The target is thioredoxin from Drosophila navojoa.

Target sequence: MVYTVTDTNDFKTQLTNAGDKLVVVDFFATWCGPCKMIAPKLEELAQQYSEKIVVIKVDVDECEDIAMEYNVSSMPTFLFIKNSAKLEEFAGANATKLAETIQKLI

Starting antibody Fv, numbered sequentially along each chain: VH: EVQLVESGGGLVRPGRSLRLSCTVSGFTFSKGLMSWVRQAPGKGLEWISFIRTGKKLTTKEYAASVKGRFTISRDDSKNIAYLQMNSLKTEDTAVYYCTRSYSDPDDRKAYLYMDVWGQGTTVTVSS VL: DIQMTQSPSSLSASVGDRVTITCRTSQDIYKFLAWYQQKPGKAPKLLIFDASKLHTGVPSRFSGSGSGTVFTLTISSLQPEDFAAYYCQQTFEVRSTFGQGTRLEIK

Modelled complex:
């Protein structure tokens, strides 16, 4: 299940509640076509690795503070976090890279 | 309702500069996505620039044909968007429209299609 | 950038005719395509968004279809007020692009 955060406090809570699972963060906008295109693949991966990852989404228009903190300049941007520490990030709707990065970091 | 009025067009010589204004009015516009679209005489529509209007974060994009020469900006206190056009060329001759994308009231999602257009302002670049 | 090609470039038709305009894209844009009508001396007006959804106030004789790389705009029974230019726009990327336009003349 992919969860959309509501604000900065919710974002921090999701990171804490993930424990030692890999947190995959999808920064998106509702007007972003590539974001919409990759969303089904992200849902698929969230289900496939449900025991090992937590997938959350951040709407950059609703959560500007989070987007600014991580210097998000294009959508989608994927951020990979474990134990509240950033491991990797990349921009672009690259489904192969998304799956490979998850496999590498779990 | 939401209205867009362009101004600042005119006749200029190549190499000169011109600033277009887009005055915005209406109750729901403050969070919209704004673009400039131009249309050369007898030709089709060309998207040229985009600005996302947020409280803290600003994102801008440009068509390759104008990048480095044109600058999009806004003044929230006046509800005006601007297009600064430097190093004008004869091929920049066009009617310039400002446009807005609007959230669908049924699902509250934002879109890139343009549901509000101004009447346009004419820029002629000629020797 | 994503290239958009409309066909035909122009056509003439009679009131009551069924008219179809095609837009082809250089890459898959899924359903993210809009259609606009522009009458002489006027700003464009949105007709269709998301390939097939009719914008508020647009007559039901207008319809859109397609996905991927081929899209159509259909006017089921042409009216005199439908004399205009028509443009498709990809709404997949922020760096948006329009088709070159189709001029519809009513005979």
């Amino acid at each position: 299940m992919v969860y959309t955060v509501t604000d900065t406090n919710d974002f921090k809570t999701q990171l804490t509640n993930a424990g030692d699972k890999l947190v995959v963060v999808d920064f998106f906008a509702t007007w972003c076509g590539p974001c919409k295109m990759i969303a089904p693949k992200l849902e698929e991966l969230a289900q496939q690795y449900s025991e090992k990852i937590v997938v959350i989404k951040v709407d950059v228009d609703e959560c500007e503070d989070i987007a600014m903190e991580y210097n998000v300049s294009s959508m989608p941007t994927f951020l990979f976090i474990k134990n509240s520490a950033k491991l990797e990030e990349f921009a672009g709707a690259n489904a192969t890279k998304l799956a490979e990065t998850i496999q590498k970091l779990i | 309702e939401v209205q867009l009025v362009e101004s600042g067009g005119g006749l200029v010589r190549p190499g000169r500069s011109l600033r277009l204004s887009c005055t915005v009015s209406g109750f729901t516009f403050s969070k919209g996505l704004m673009s400039w679209v131009r249309q050369a005489p007898g030709k089709g529509l060309e998207w040229i620039s985009f600005i996302r209007t947020g409280k803290k974060l600003t994102t801008k994009e440009y068509a390759a044909s104008v990048k480095g020469r044109f600058t999009i900006s806004r003044d929230d206190s006046k509800n005006i968007a601007y297009l600064q056009m430097n190093s004008l060329k004869t091929e920049d001759t066009a009617v310039y429209y400002c446009t807005r994308s609007y959230s669908d009231p049924d699902d509250r999602k934002a879109y890139l299609y343009m549901d509000v257009w101004g009447q346009g302002t004419t820029v002629t670049v000629s020797s | 950038d994503i290239q958009m090609t409309q066909s035909p470039s122009s056509l003439s038709a009679s009131v009551g005719d069924r008219v179809t305009i095609t837009c082809r894209t250089s890459q898959d844009i899924y359903k993210f395509l809009a259609w606009y009508q522009q009458k002489p001396g006027k700003a464009p007006k949105l007709l269709i968004f998301d390939a097939s959804k009719l914008h508020t106030g647009v007559p039901s004789r207008f319809s859109g279809s397609g996905s991927g790389t081929v899209f159509t705009l259909t006017i089921s029974s042409l009216q005199p007020e439908d004399f205009a230019a028509y443009y498709c726009q990809q709404t997949f990327e922020v760096r948006s692009t329009f088709g070159q336009g189709t001029r519809l003349e009513i005979k």

All structures and binding outcomes here come from computational prediction, not measurement.

## Candidate 1

With heavy-chain L112S and light-chain F32N, the predicted interaction is greatly weakened, and both swaps are dropped. Leu112 rests against target Trp31, and Phe32 against target Gly33 and Lys36. Small polar replacements probably cover these surfaces poorly, though the variant cannot be placed reliably.

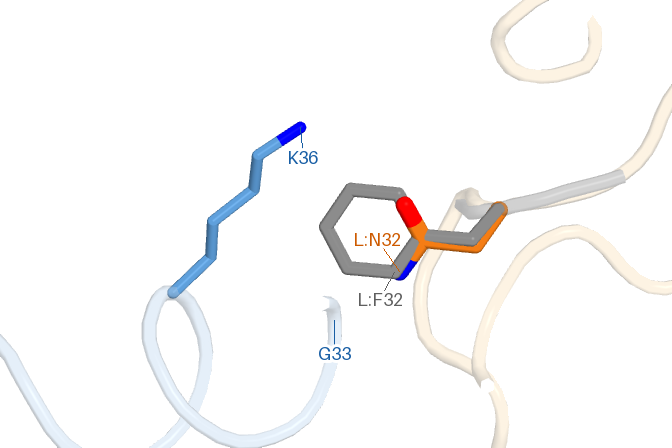
Light-chain F32N overlaid on the earlier pose near target Gly33 and Lys36, with the old side chain gray, the new one orange and target residues blue. Each close-up shows one of several predicted models, with close polar atoms joined by dashes; some don't hold up in repeat predictions, and the text doesn't count them.

## Candidate 2

The computed verdict on heavy-chain F50M and L57G with light-chain F92K and V94L is sharply reduced binding. Phe50 grazes target Trp31, Val94 packs against it, and Leu57 meets target Glu64. Phe92 covers target Gly33, Pro34 and Met37, a nonpolar patch likely ill suited to lysine. No trustworthy pose emerges, and the starting design stays.

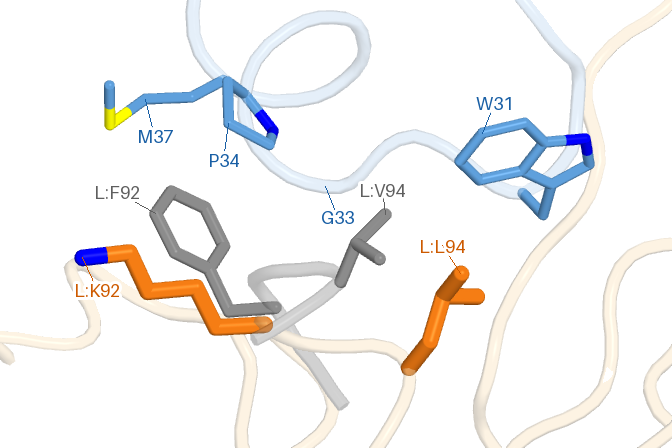
Light-chain F92K and V94L beside target Trp31, Gly33, Pro34 and Met37.

## Candidate 3

Heavy-chain K109E yields a tighter predicted binder and becomes the incumbent. This CDR-H3 position keeps its contact with target Thr30, and the glutamate adds a salt bridge to target Lys36. Replacing a like charge with an opposite one plausibly explains the gain.

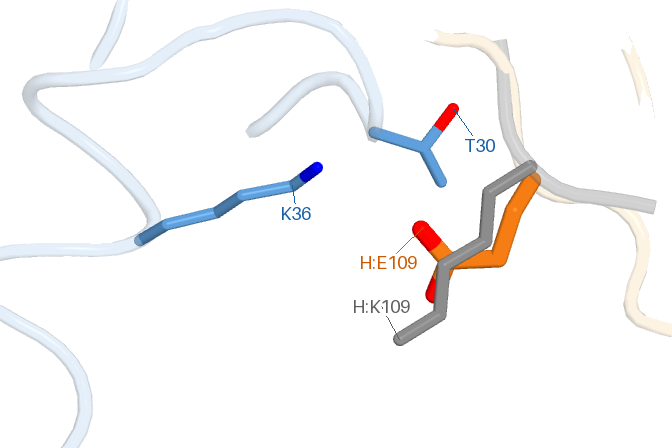
Heavy-chain K109E beside target Thr30 and Lys36.

## Candidate 4

Heavy-chain K31N, K56Y and L57I with light-chain D28N amount to a large predicted loss and are discarded. Lys31 and Asp28 have little or no target contact. Lys56 forms a salt bridge with target Asp65, which tyrosine cannot, and Leu57 lies against target Glu64 and Met68. The variant's placement is too uncertain to assign blame.

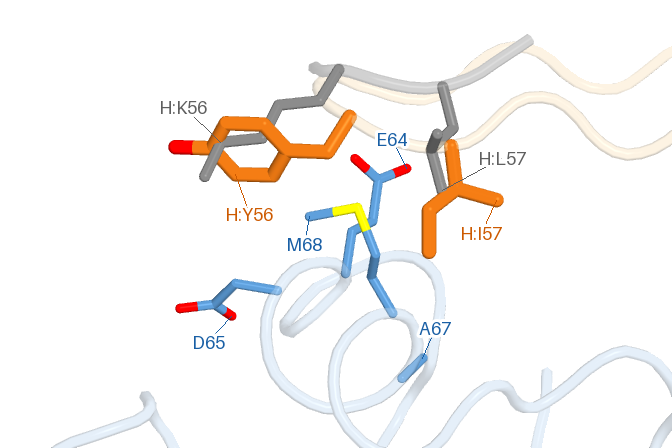
Heavy-chain K56Y and L57I near target Glu64, Asp65 and Met68.

## Candidate 5

Heavy-chain G54K with light-chain F92H is predicted to reduce affinity greatly, so the incumbent stays. Gly54 only brushes target Glu64, while Phe92 covers target Gly33, Pro34 and Met37. Histidine may be too polar there, or CDR-H2 may need its flexible glycine; no dependable pose settles the question.

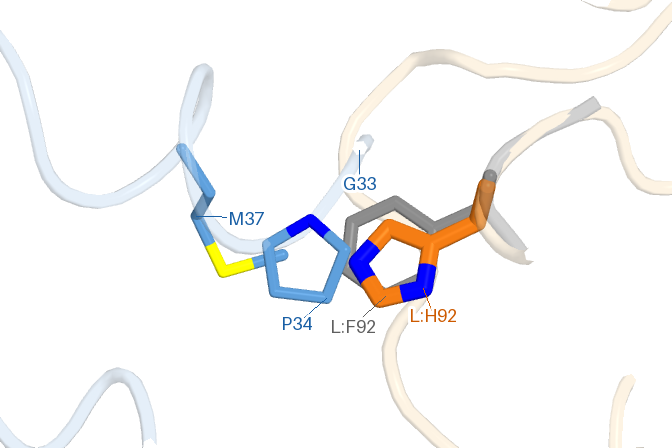
Light-chain F92H beside target Gly33, Pro34 and Met37.

## Candidate 6

With heavy-chain R52W, K56N and L57Q plus light-chain F32L, the modelled interaction weakens, and none is kept. The swaps remove the charges pairing Arg52 with target Asp61 and Lys56 with target Asp65. They also alter the side chains facing target Met68 (Leu57) and Gly33 (Phe32). The new contacts are unresolved.

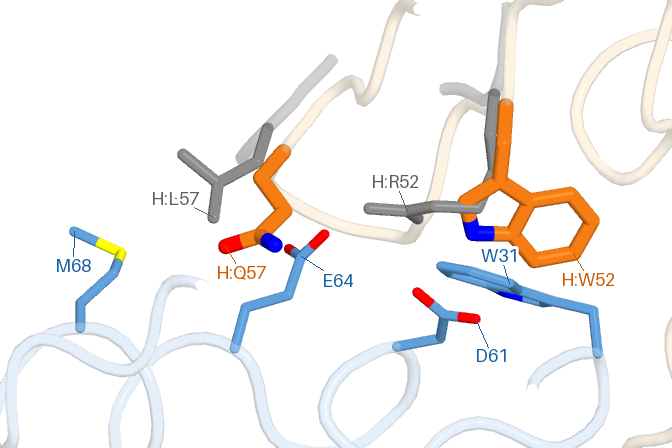
Heavy-chain R52W and L57Q overlaid on the earlier pose near target Trp31, Asp61, Glu64 and Met68.

## Candidate 7

The verdict on heavy-chain R52K and T53S is improved predicted binding, and both carry forward. Lys52 retains the salt bridge to target Asp61 and packs against target Trp31; neither residue at 53 makes steady contact. Heavy-chain Lys55 and Leu57 gain backbone hydrogen bonds to target Asp61 and Glu64, respectively, while CDR-H3 gives up some contact with target Thr30 and Trp31. A better-seated CDR-H2 may outweigh that loss.

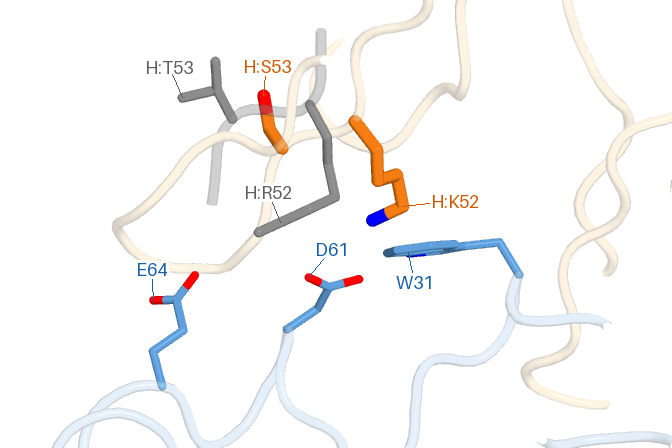
Heavy-chain R52K and T53S near target Trp31, Asp61 and Glu64.

## Candidate 8

Heavy-chain R108H and Y111F yield a much looser predicted binder and are dropped. Arg108 only skims target Thr30, and Tyr111 target Lys36. Such light contacts do not explain the loss, and the variant has no reliable pose.

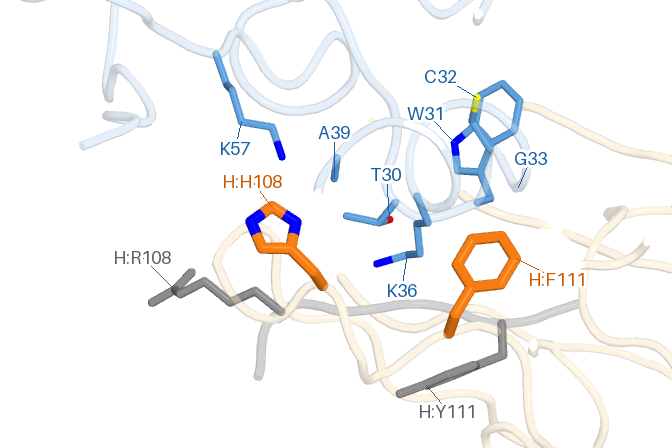
Heavy-chain R108H and Y111F near target Thr30, Trp31 and Lys36.

## Candidate 9

Heavy-chain G32S, T58I and A110F with light-chain E93Y are a predicted gain and form the new incumbent. Tyr93 reaches target Pro34, where glutamate had no steady contact; aromatic rings often stack well on proline. Phe110 keeps alanine's backbone hydrogen bonds to target Thr30 and Lys36 and offers target Trp31 a larger surface. Heavy-chain Tyr111 now meets target Lys36, while positions 32 and 58 still lack steady contacts. No single swap can be credited.

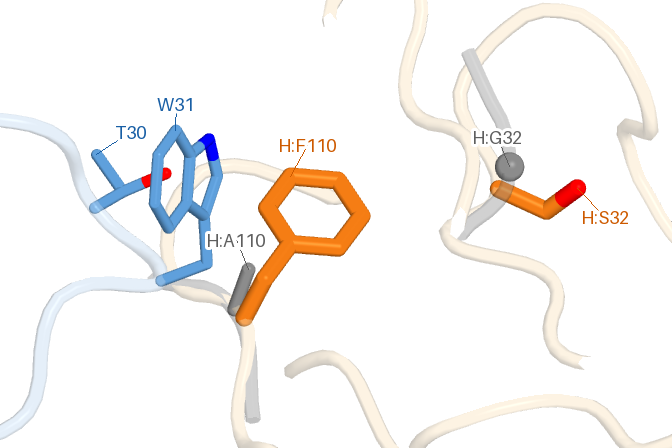
Heavy-chain A110F and G32S near target Thr30 and Trp31.

## Candidate 10

Heavy-chain K56L and D115A are predicted to enhance affinity, and both are retained. Lys56 offered a backbone hydrogen bond to target Glu64, whereas Leu56 packs against target Glu64 and Met68, a helical surface that plausibly suits an aliphatic side chain. Heavy-chain Ser53 gains a hydrogen bond to Glu64, and Lys55 trades its backbone bonds for packing there. Position 115 makes no steady contact either way.

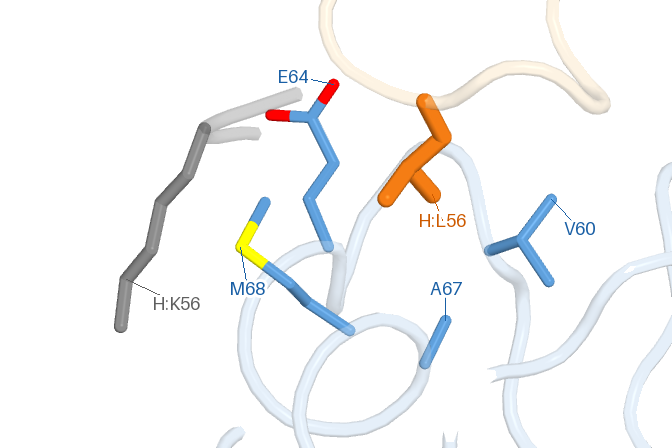
Heavy-chain K56L near target Val60, Glu64, Ala67 and Met68, with the old binder overlaid on the new pose.

## Candidate 11

In the heavy-chain E109S and L112S variant, the predicted interaction is weakened, leaving the incumbent in place. Position 109 trades packing on target Thr30 for a backbone hydrogen bond to target Lys36, and Ser112 loses leucine's contact with target Trp31. Heavy-chain Phe110 gains packing on target Cys32 and Gly33 but loses backbone bonds to Thr30 and Trp31, suggesting a less secure CDR-H3.

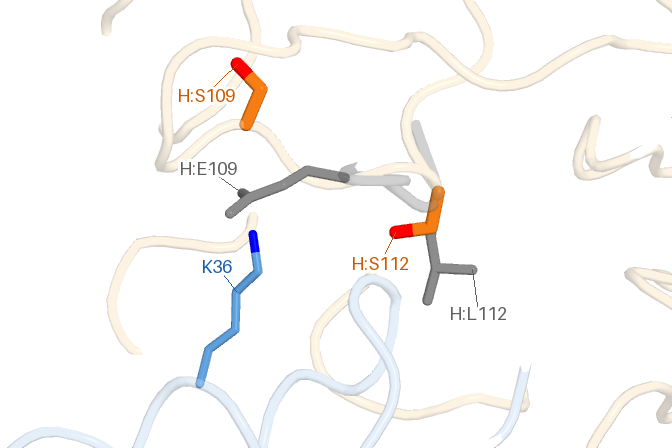
Heavy-chain E109S and L112S near target Lys36, with the old binder overlaid on the new pose.

## Candidate 12

The computed verdict on heavy-chain K52R and I58G is reduced binding, so neither is kept. In the incumbent, Ile58 has settled against target Val60, Val72, Ser73, Ser74 and Met75; glycine merely grazes Ser73. Arg52 preserves the salt bridge to target Asp61, making the vacated, largely nonpolar patch the likelier cause, although heavy-chain Ser53 also loses its bond to target Glu64.

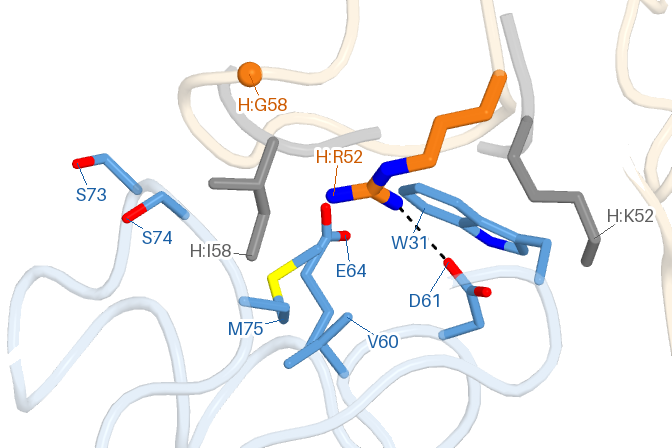
Heavy-chain I58G and K52R near target Trp31, Val60, Asp61, Ser73 and Met75.

## Candidate 13

Heavy-chain S53R and F110L yield a far looser modelled binder and are discarded. Arg53 loses serine's hydrogen bond to target Glu64 and finds no steady partner despite its charge. Leu110 still touches target Trp31, but its backbone bonds to target Lys36 instead of Thr30 and Trp31. Heavy-chain Phe50 also leaves Trp31, so both loops may be displaced.

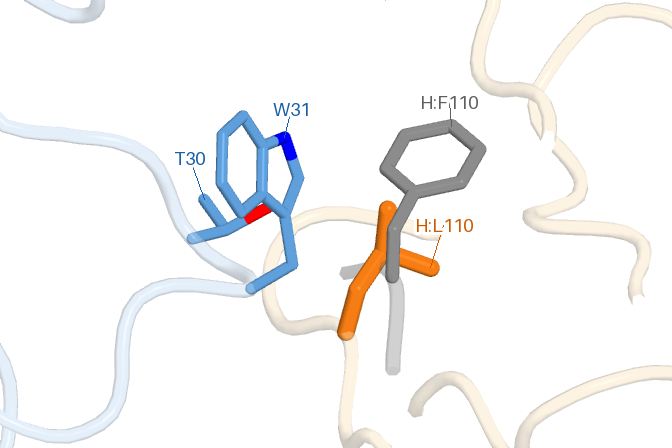
Heavy-chain F110L beside target Thr30 and Trp31.

## Candidate 14

Heavy-chain D107S and Y113P are a gain for predicted binding and become part of the incumbent. Neither CDR-H3 position touches the target steadily before or after, so contacts do not explain the result. Proline might stiffen the loop in a useful shape.

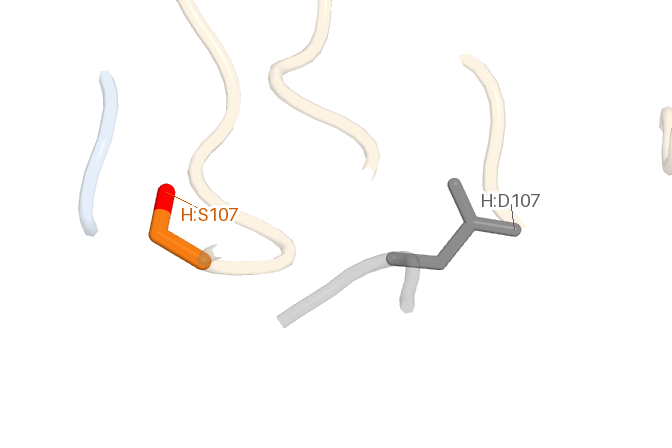
Heavy-chain D107S, with the old binder overlaid on the new pose and no target residue close enough to draw.

## Candidate 15

Heavy-chain L112G with light-chain F92Y is predicted to reduce affinity, and the incumbent stays. Tyr92 keeps phenylalanine's contacts with target Gly33 and Pro34 and adds target Met37. Gly112, however, loses target Trp31, as does heavy-chain Phe110. Uncovering that tryptophan is the more likely cost.

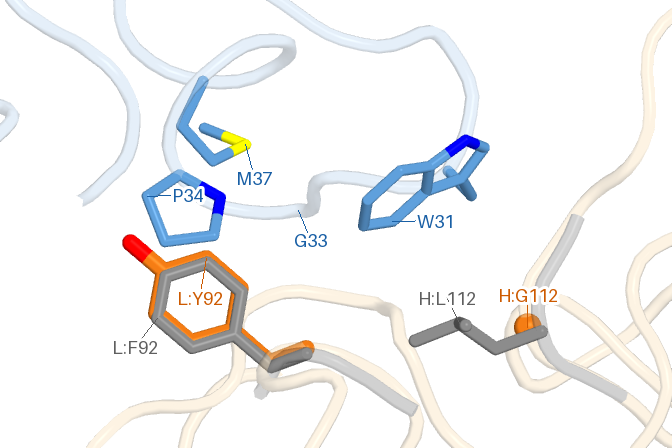
Light-chain F92Y and heavy-chain L112G near target Trp31, Gly33, Pro34 and Met37.

## Candidate 16

With heavy-chain K52H and F110W, the modelled interaction is weakened, and both are dropped. Trp110 reproduces phenylalanine's contacts with target Thr30 and Trp31. His52 reduces the salt bridge with target Asp61 to a hydrogen bond, and heavy-chain Lys55 loses its bridge to target Glu64. Poorer charge pairing is a plausible cause, though the larger ring may contribute.

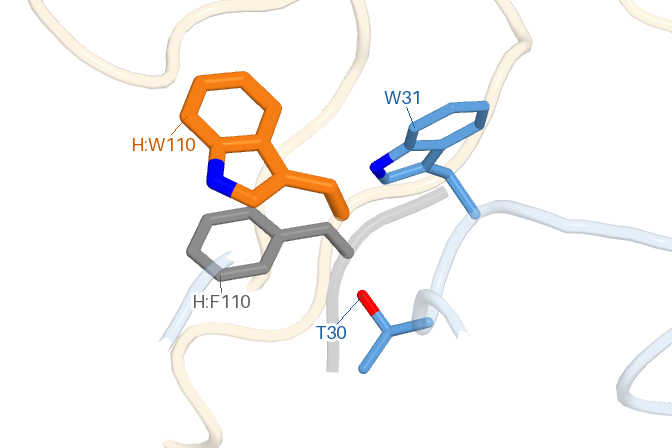
Heavy-chain F110W beside target Thr30 and Trp31.

## Candidate 17

The verdict on light-chain Y30R is essentially unchanged predicted binding, so Tyr30 stays. Both residues lie against target Met37, suggesting that arginine's long aliphatic stem can stand in for the ring.

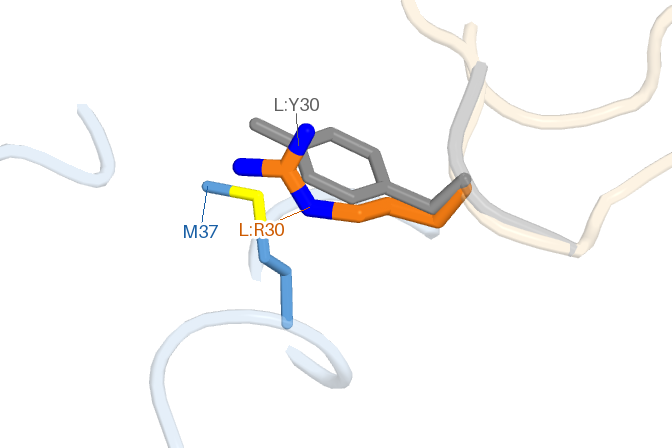
Light-chain Y30R beside target Met37.

## What the target wants

The best design is candidate 14, predicted to bind far better than the start, with a confidently modelled interface. It carries heavy-chain G32S, R52K, T53S, K56L, T58I, D107S, K109E, A110F, Y113P and D115A, plus light-chain E93Y.

Its sequence: VH: EVQLVESGGGLVRPGRSLRLSCTVSGFTFSKSLMSWVRQAPGKGLEWISFIKSGKLLITKEYAASVKGRFTISRDDSKNIAYLQMNSLKTEDTAVYYCTRSYSDPDSREFYLPMAVWGQGTTVTVSS VL: DIQMTQSPSSLSASVGDRVTITCRTSQDIYKFLAWYQQKPGKAPKLLIFDASKLHTGVPSRFSGSGSGTVFTLTISSLQPEDFAAYYCQQTFYVRSTFGQGTRLEIK

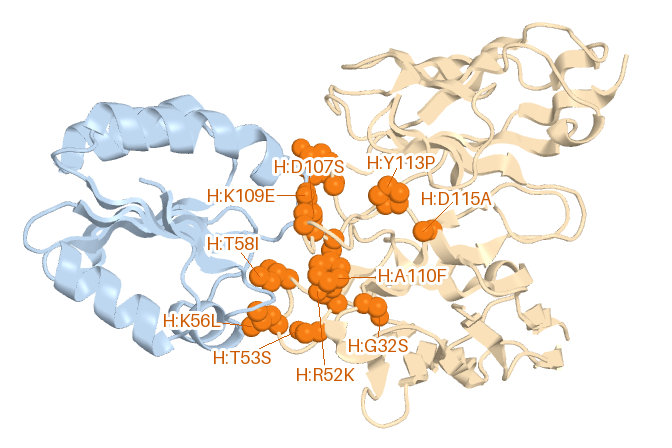
The whole final complex, with the target pale blue, the binder pale orange and side chains that differ from the start as orange spheres.

The predictions favor a hydrophobic enclosure for target Trp31, built from heavy-chain Leu33, Phe50, Phe110 and Leu112 and light-chain Val94, with the backbone of Phe110 bonding to target Thr30 and Trp31. They favor light-chain aromatics at 32, 92 and 93 over the target helix bearing Gly33, Pro34 and Lys36, while light-chain position 30 accepts tyrosine or arginine against Met37.

On the heavy chain, the modelled preference is for positive charges at 52 and 55 facing target Asp61 and Glu64, a small hydrogen-bonding residue at 53, and aliphatic bulk at 56 and 58 against target Met68 and the Val60–Met75 patch. Glutamate is favored over lysine at 109, near target Lys36, although that salt bridge does not persist in the best design.

The predictions discourage shrinking heavy-chain 58 or 112, removing the charge at heavy-chain 52, and putting lysine or histidine at light-chain 92. Each of these warnings comes from combined swaps, so the individual effects remain inferences.